The target is an F5/8 type C domain-containing protein from Hyphomicrobiales.

Target sequence: MRESITAVVARGDTWSGVAASEPYDVAWAGEAVIFLRSLGAEGNPEQARAWVQISPDGMRWVDEGSMLPIPRVDEISSVRVRNFGTYLRVMTVLPEGSSFKALLTLSLKE

Starting minibinder: NRERDRLIESAAEFFARPGNREKFNRFVNRLLGDTVVSPARVAQFSEEYIESMIRTLLAENPSEENWELLRELAQ

Predicted starting complex, target first:
Amino acid sequence: MRESITAVVARGDTWSGVAASEPYDVAWAGEAVIFLRSLGAEGNPEQARAWVQISPDGMRWVDEGSMLPIPRVDEISSVRVRNFGTYLRVMTVLPEGSSFKALLTLSLKE
Amino acid sequence: NRERDRLIESAAEFFARPGNREKFNRFVNRLLGDTVVSPARVAQFSEEYIESMIRTLLAENPSEENWELLRELAQ
């Protein structure tokens, strides 16, 4: 029996400028599907990209290697990741004057 | 100002060249602090996105040192 959970790690928070989700403890999991949805947008946030980061302690971060587009409002983008470390987050650098309300979901499996 | 706008535009063009993406990676990581963006990540960015990233990063981290770093790395 493999453990599986769905975790919401951003709940429609407005992302602008340099933005990242809160660290999430994924030490027990072997793989994830990351889902990003936009619940509303200003400017042109789709010009940016989001990328996945990993950390041993939730404070120091390195690039995991995966990237996902920032979707249009009410669309969803996804990426699969595996063999990650203890903490996971998603970050982006948005253009000046652009923002979106991020709904970020991790589908984690052992 | 106009000089800084021109610097950002020329820096984005310079960093968008494949041989110069590592210099952009160093700029980004210096301004983000402990966050590391890999060369493979920045290789996927368009020139337009590189320019937009430079503008956002310097807007959030304004200092003469960071402007000098941009000038130094973008040549």
């Amino acid at each position: 029996m493999r453990e599986s959970i769905t975790a919401v790690v951003a709940r429609g928070d407005t992302w602008s400028g340099v933005a990242a989700s809160e660290p999430y403890d994924v030490a027990w999991a072997g793989e994830a599907v990351i889902f990003l949805r936009s619940l509303g947008a200003e400017g042109n946030p789709e010009q940016a990209r989001a990328w996945v980061q990993i950390s041993p302690d939730g404070m120091r971060w390195v690039d995991e290697g995966s990237m996902l587009p920032i979707p249009r409002v009410d669309e969803i983008s996804s990426v699969r990741v595996r063999n990650f470390g203890t903490y996971l987050r998603v970050m982006t650098v948005l253009p000046e004057g652009s923002s979106f309300k991020a709904l970020l979901t991790l589908s984690l499996k052992e | 100002n106009r000089e800084r706008d021109r610097l950002i535009e020329s820096a984005a063009e310079f960093f968008a060249r494949p041989g110069n993406r590592e210099k952009f990676n160093r700029f980004v990581n210096r301004l983000l602090g402990d966050t590391v963006v890999s060369p493979a990540r920045v290789a996927q960015f368009s020139e337009e996105y590189i320019e937009s990233m430079i503008r956002t990063l310097l807007a959030e981290n304004p200092s003469e040192e960071n402007w000098e770093l941009l000038r130094e790395l973008a040549q």

Every structure and outcome here is a computed prediction, and none rests on a binding measurement.

## Variant 1

What happens when the binder takes L32V, S38A, R41W and M53E?

Result: The calculation strongly disfavors this variant and cannot place it reliably. Binder S38 hydrogen-bonded to target D63, and binder R41 formed a salt bridge with it. Both polar side chains go, while a charge replaces the methionine against target V93. No single cause can be isolated.

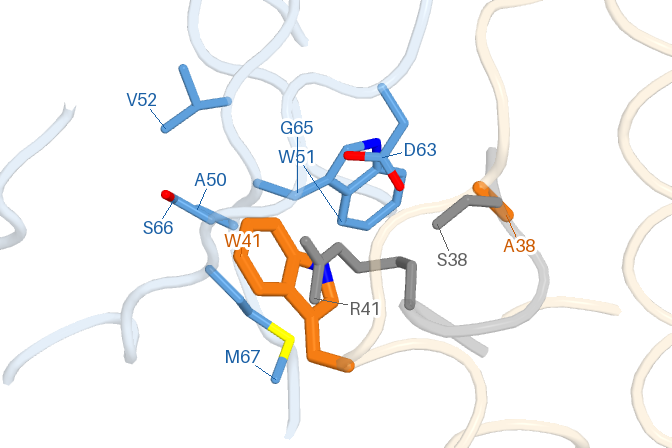
R41W and S38A near target W51 and D63, overlaid on the earlier pose, with old side chains gray, new ones orange and target residues blue. Each close-up shows one of several predicted models, with close polar atoms joined by dashes; only those that persist from model to model count as bonds in the text.

## Variant 2

How does the binder fare with F45M and Y49F?

Result: It underperforms badly in silico. Binder M45 still meets target W51, but F49 lacks the hydroxyl that bonded to the target's V93 backbone. That bond may help position the binder's fourth helix.

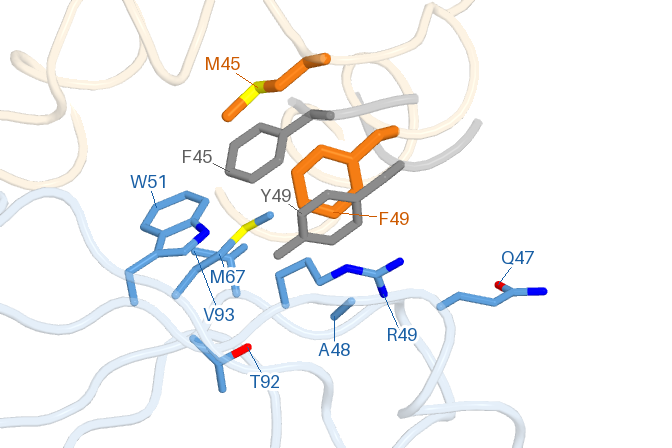
Y49F and F45M with target A48, W51 and V93.

## Variant 3

What follows from D34E, R55S, T56V and E60Q in the binder?

Result: These substitutions are expected to hurt greatly. The binder loses its salt bridge to target R60 and its hydrogen bonds to the backbone of target L94 and V18. Valine resembles threonine in shape but has no hydroxyl, one plausible cost among several.

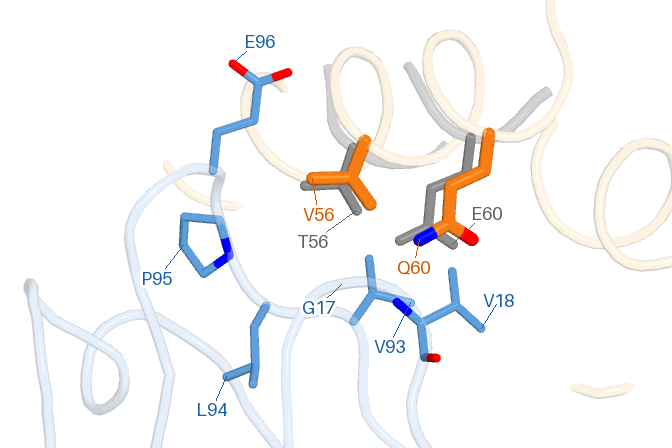
T56V and E60Q with target V18, L94 and P95.

## Variant 4

How do T35M, Q44Y, R55K and T56H affect the binder?

Result: A large drop in affinity is expected, and the binding mode becomes uncertain. Binder T35 and T56 hydrogen-bonded to target R89 and L94, respectively. Histidine may be too bulky at binder position 56, though the other substitutions could contribute.

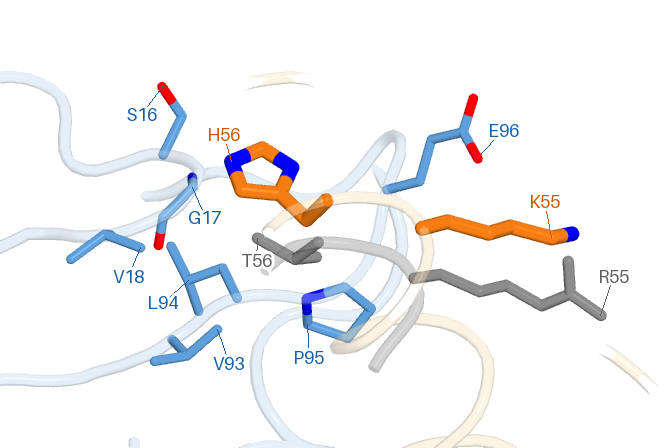
T56H and R55K with target G17, L94 and E96.

## Variant 5

What do D34F and M53N do to the binder?

Result: The pair is heavily disfavored by the calculation. Binder F34 trades the salt bridge for nonpolar contact with target R60 and W61. Binder N53 puts a polar amide against hydrophobic target V93, probably a poor match, and binder Y49 loses its hydrogen bond there.

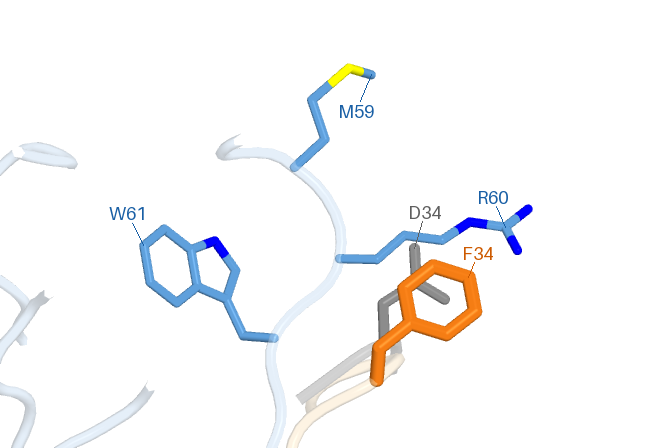
D34F with target M59, R60 and W61.

## Variant 6

Suppose the binder carries V37L, S38K, R55I and T56F. What changes?

Result: The variant severely underperforms in silico, and no dependable complex emerges. Small binder side chains formerly met target W51, D63 and G17. Enlarging them together may crowd the interface.

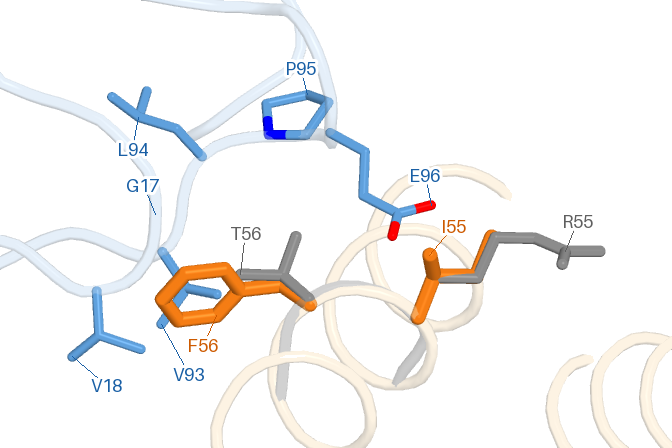
T56F and R55I near target G17, V93 and E96, overlaid on the earlier pose.

## Variant 7

What is the effect of binder substitutions Y49E and M53F?

Result: They are expected to reduce affinity sharply. Binder E49 pairs with target R49 but gives up the bond to target V93. Binder F53 reaches target W51, while binder V37 and F45 lose touch with it. The new salt bridge apparently cannot compensate.

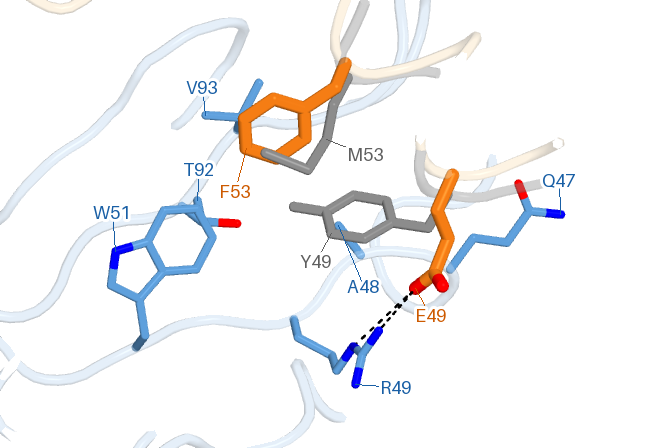
Y49E and M53F with target R49, W51 and V93.

## Variant 8

How does the binder respond to F45W, M53L, R55Y and E60S?

Result: The calculation disfavors it by a wide margin and leaves its placement unresolved. The original side chains touched target W51, V93, E96 and V18, respectively. Tryptophan may fit poorly beside target W51, but the evidence cannot confirm this.

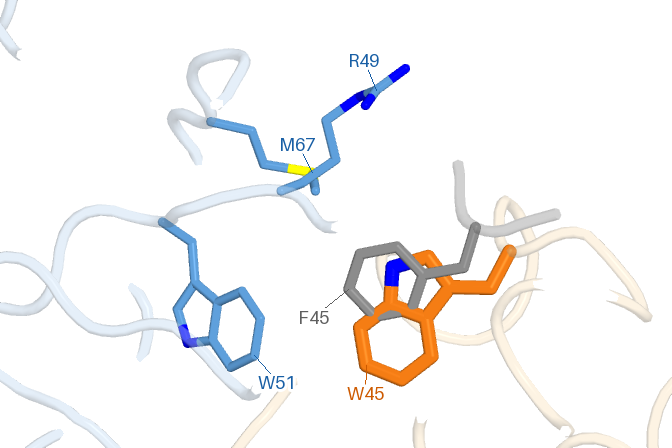
F45W with target R49, W51 and M67.

## Variant 9

Where do D34N and Y49H leave the binder?

Result: This pair is expected to hurt. Binder N34 exchanges the salt bridge for hydrogen bonds with the backbone of target M59 and W61. Binder H49 touches target A48 and R49, but seems too short to reproduce tyrosine's bond to target V93.

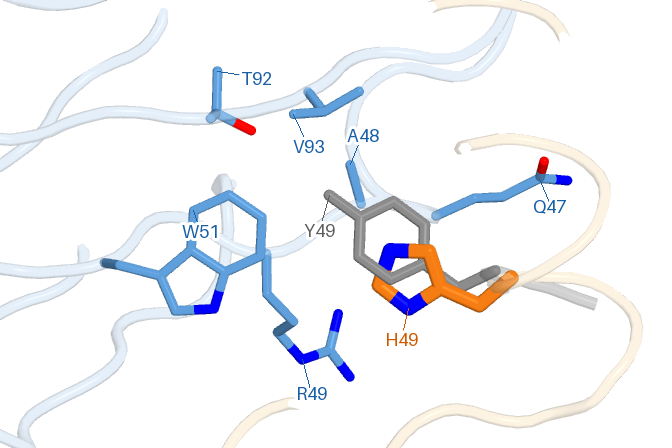
Y49H with target A48, R49 and V93.

## Variant 10

What about D34S with Y49W in the binder?

Result: In silico, it underperforms by far. Binder S34 only grazes target W61, and the salt bridge is gone. Binder W49 spreads across target A48, R49, W51 and M67 without bonding to V93, suggesting that broader contact cannot replace these polar links.

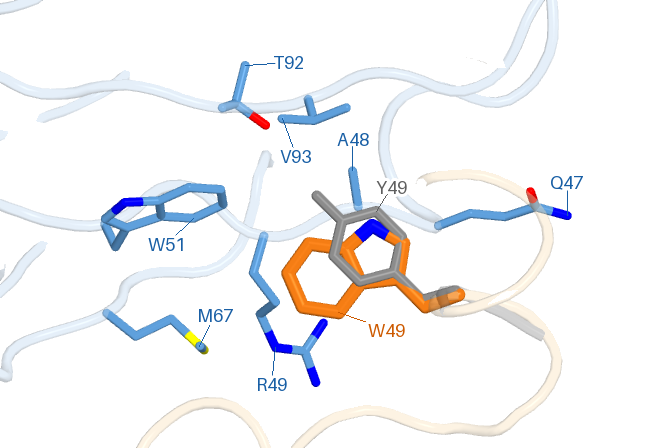
Y49W with target R49, W51, M67 and V93.

## Variant 11

What comes of binder substitutions L32F, V37T, R41I and F45I?

Result: Affinity is expected to stay about the same, so the running best stands. Binder I41 gives up arginine's polar bonds but still rests against target W51 and M67. Binder T37 retains contact with target W51, whereas I45 loses it. The arginine's salt bridge appears dispensable.

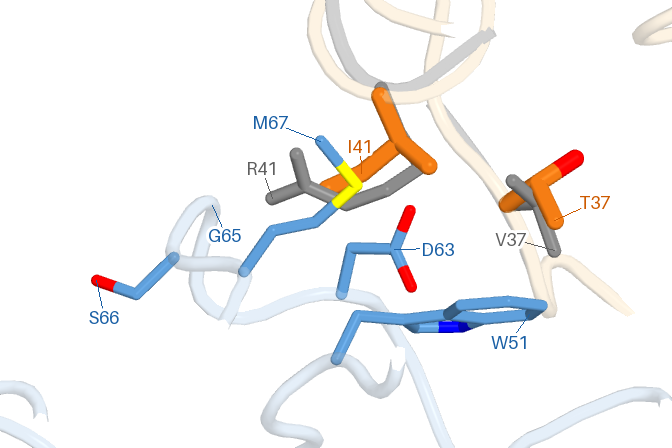
R41I and V37T with target W51, D63 and M67.

## Variant 12

How do Q44V and F45Y play out in the binder?

Result: The calculation disfavors them. Binder V44 loses target M67, and binder Y45 meets that methionine instead of target W51. Binder V37 also leaves the tryptophan, so poorer coverage of its ring may contribute.

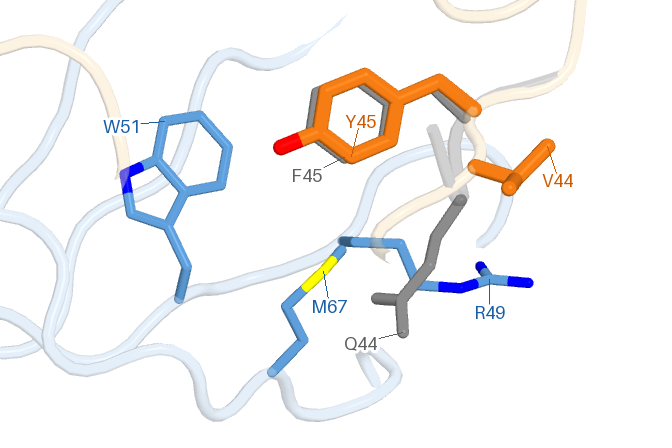
F45Y and Q44V with target R49, W51 and M67.

## Variant 13

What happens with T35L and S52A in the binder?

Result: This variant outperforms the running best in silico and replaces it. Binder L35 swaps a hydrogen bond to target R89 for hydrophobic contact with target W61 and M91. Binder A52 still touches target P95, and alanine suits both a helix and a nonpolar neighbor. Either substitution could explain the gain.

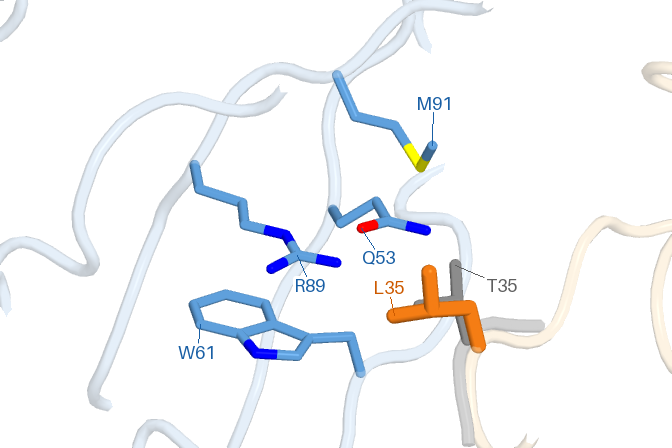
T35L with target W61, R89 and M91.

## Variant 14

How does the binder do with V37A and F45N?

Result: A steep loss of affinity is expected. Binder A37 no longer holds onto the target, N45 only brushes target W51, and L35 loses its hydrophobic contacts. Stripping nonpolar surface from around the tryptophan probably loosens the binder's loop.

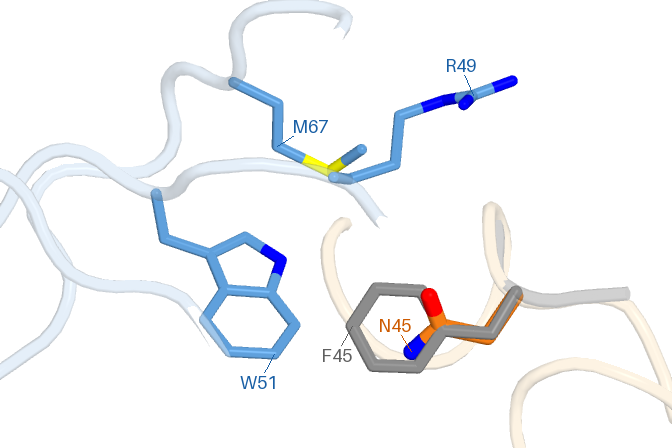
F45N with target R49, W51 and M67.

## Variant 15

What do L32Y and S38D mean for the binder?

Result: It underperforms in silico. Binder Y32 keeps contact with target V18, but binder D38 sets a negative charge beside target D63. Repulsion may explain why binder V36 loses its backbone pairing with target W61.

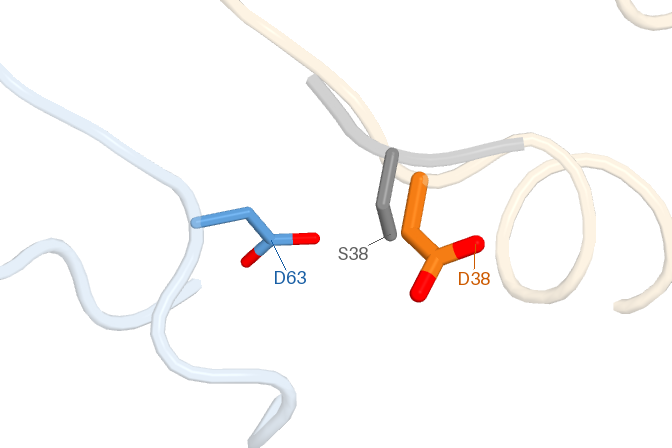
S38D with target D63.

## Variant 16

How do V36I and R41T affect the binder?

Result: The calculation shows no real preference, and neither is carried forward. Binder I36 preserves the pairing with target W61 and D63, which uses backbone atoms. Binder T41 touches target W51 and hydrogen-bonds to D63, apparently an adequate substitute for arginine's longer reach.

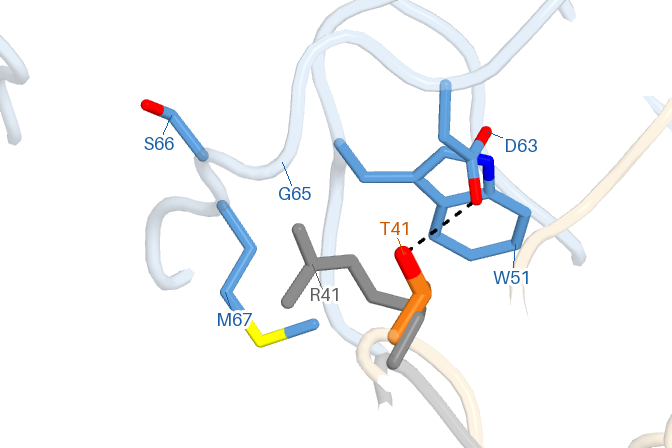
R41T with target W51, D63 and M67.

## Variant 17

What follows from L35T, R41T, Q44P and A59K in the binder?

Result: The set is expected to enhance affinity and becomes the running best. Restored binder T35 now hydrogen-bonds to target Q53, and binder T41 to target D63, although binder S38 loses its side-chain bond there. Binder P44 keeps contact with target M67 and may stiffen the loop. Binder K59 lies against target E96, which alanine scarcely reached, and offers a complementary charge. No substitution earns the credit alone.

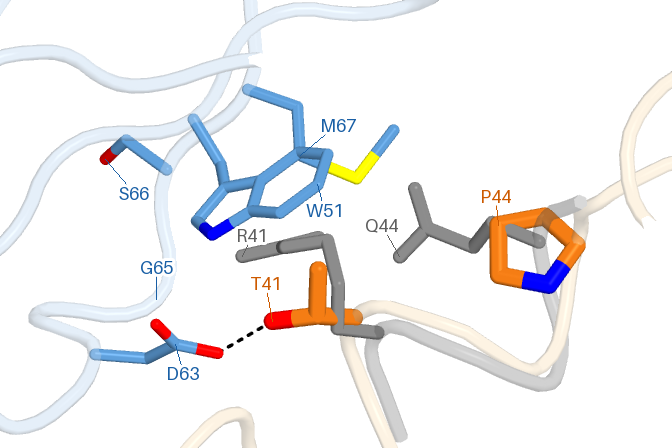
R41T and Q44P with target W51, D63 and M67.

## Variant 18

How does the binder fare with L32M, Y49R, K59Y and E60Q?

Result: It is strongly disfavored by the calculation, which finds no trustworthy arrangement. The tyrosine that bonded to target V93 is gone, as is the lysine beside target E96. Binder R49 might also repel target R49, though this is conjecture.

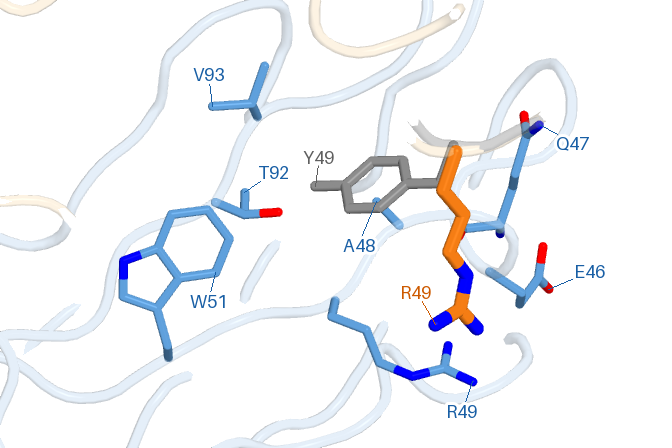
Y49R near target A48, R49 and V93, overlaid on the earlier pose.

## Variant 19

What do binder substitutions E60R and E72R do?

Result: They are expected neither to help nor to hurt appreciably, and are not kept. Binder R60 still touches target V18 without glutamate's backbone hydrogen bond, which therefore seems optional. Binder position 72 makes no lasting target contact in either form.

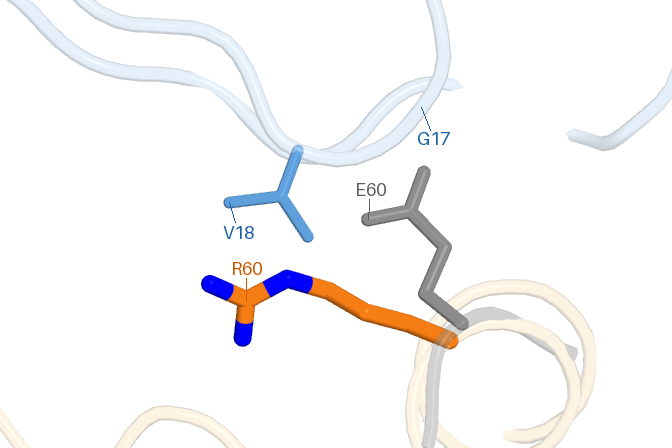
E60R with target G17 and V18.

## What the target wants

The best design overall is variant 17, which differs from the start by R41T, Q44P, S52A and A59K and has a confidently predicted interface.

Final sequence: NRERDRLIESAAEFFARPGNREKFNRFVNRLLGDTVVSPATVAPFSEEYIEAMIRTLLKENPSEENWELLRELAQ

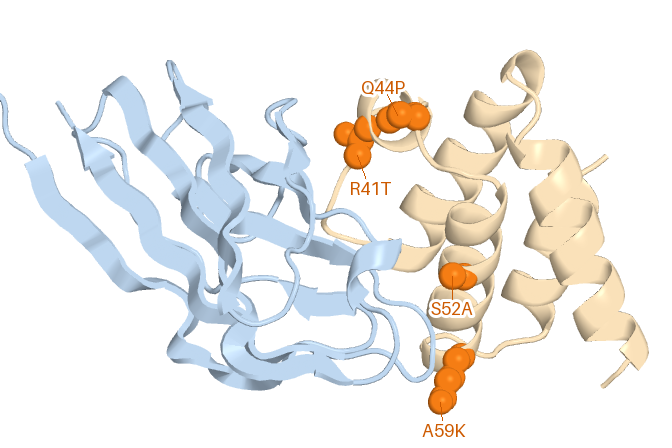
The final complex, with the target pale blue, the binder pale orange and side chains that differ from the start as orange spheres.

The predictions favor a binder loop that pairs its backbone with target W61 and D63 through position 36, where valine or isoleucine serves. Around target W51 and M67, they favor nonpolar surface from binder V37, P44 and F45, with several chemistries tolerated at position 41.

On the binder's fourth helix, they favor Y49 and T56, whose hydroxyls can bond to the backbone of target V93 and L94. Binder M53 and A52 supply nonpolar contact with target V93 and P95, while basic R55 and K59 sit by target E96.

Every variant replacing binder D34, S38, Y49, M53, R55 or T56 does worse in silico, though always with other substitutions present. The predictions argue for keeping these residues, and against negative charge beside target D63, bulk at binder position 56, or shrinking binder positions 37 and 45 together.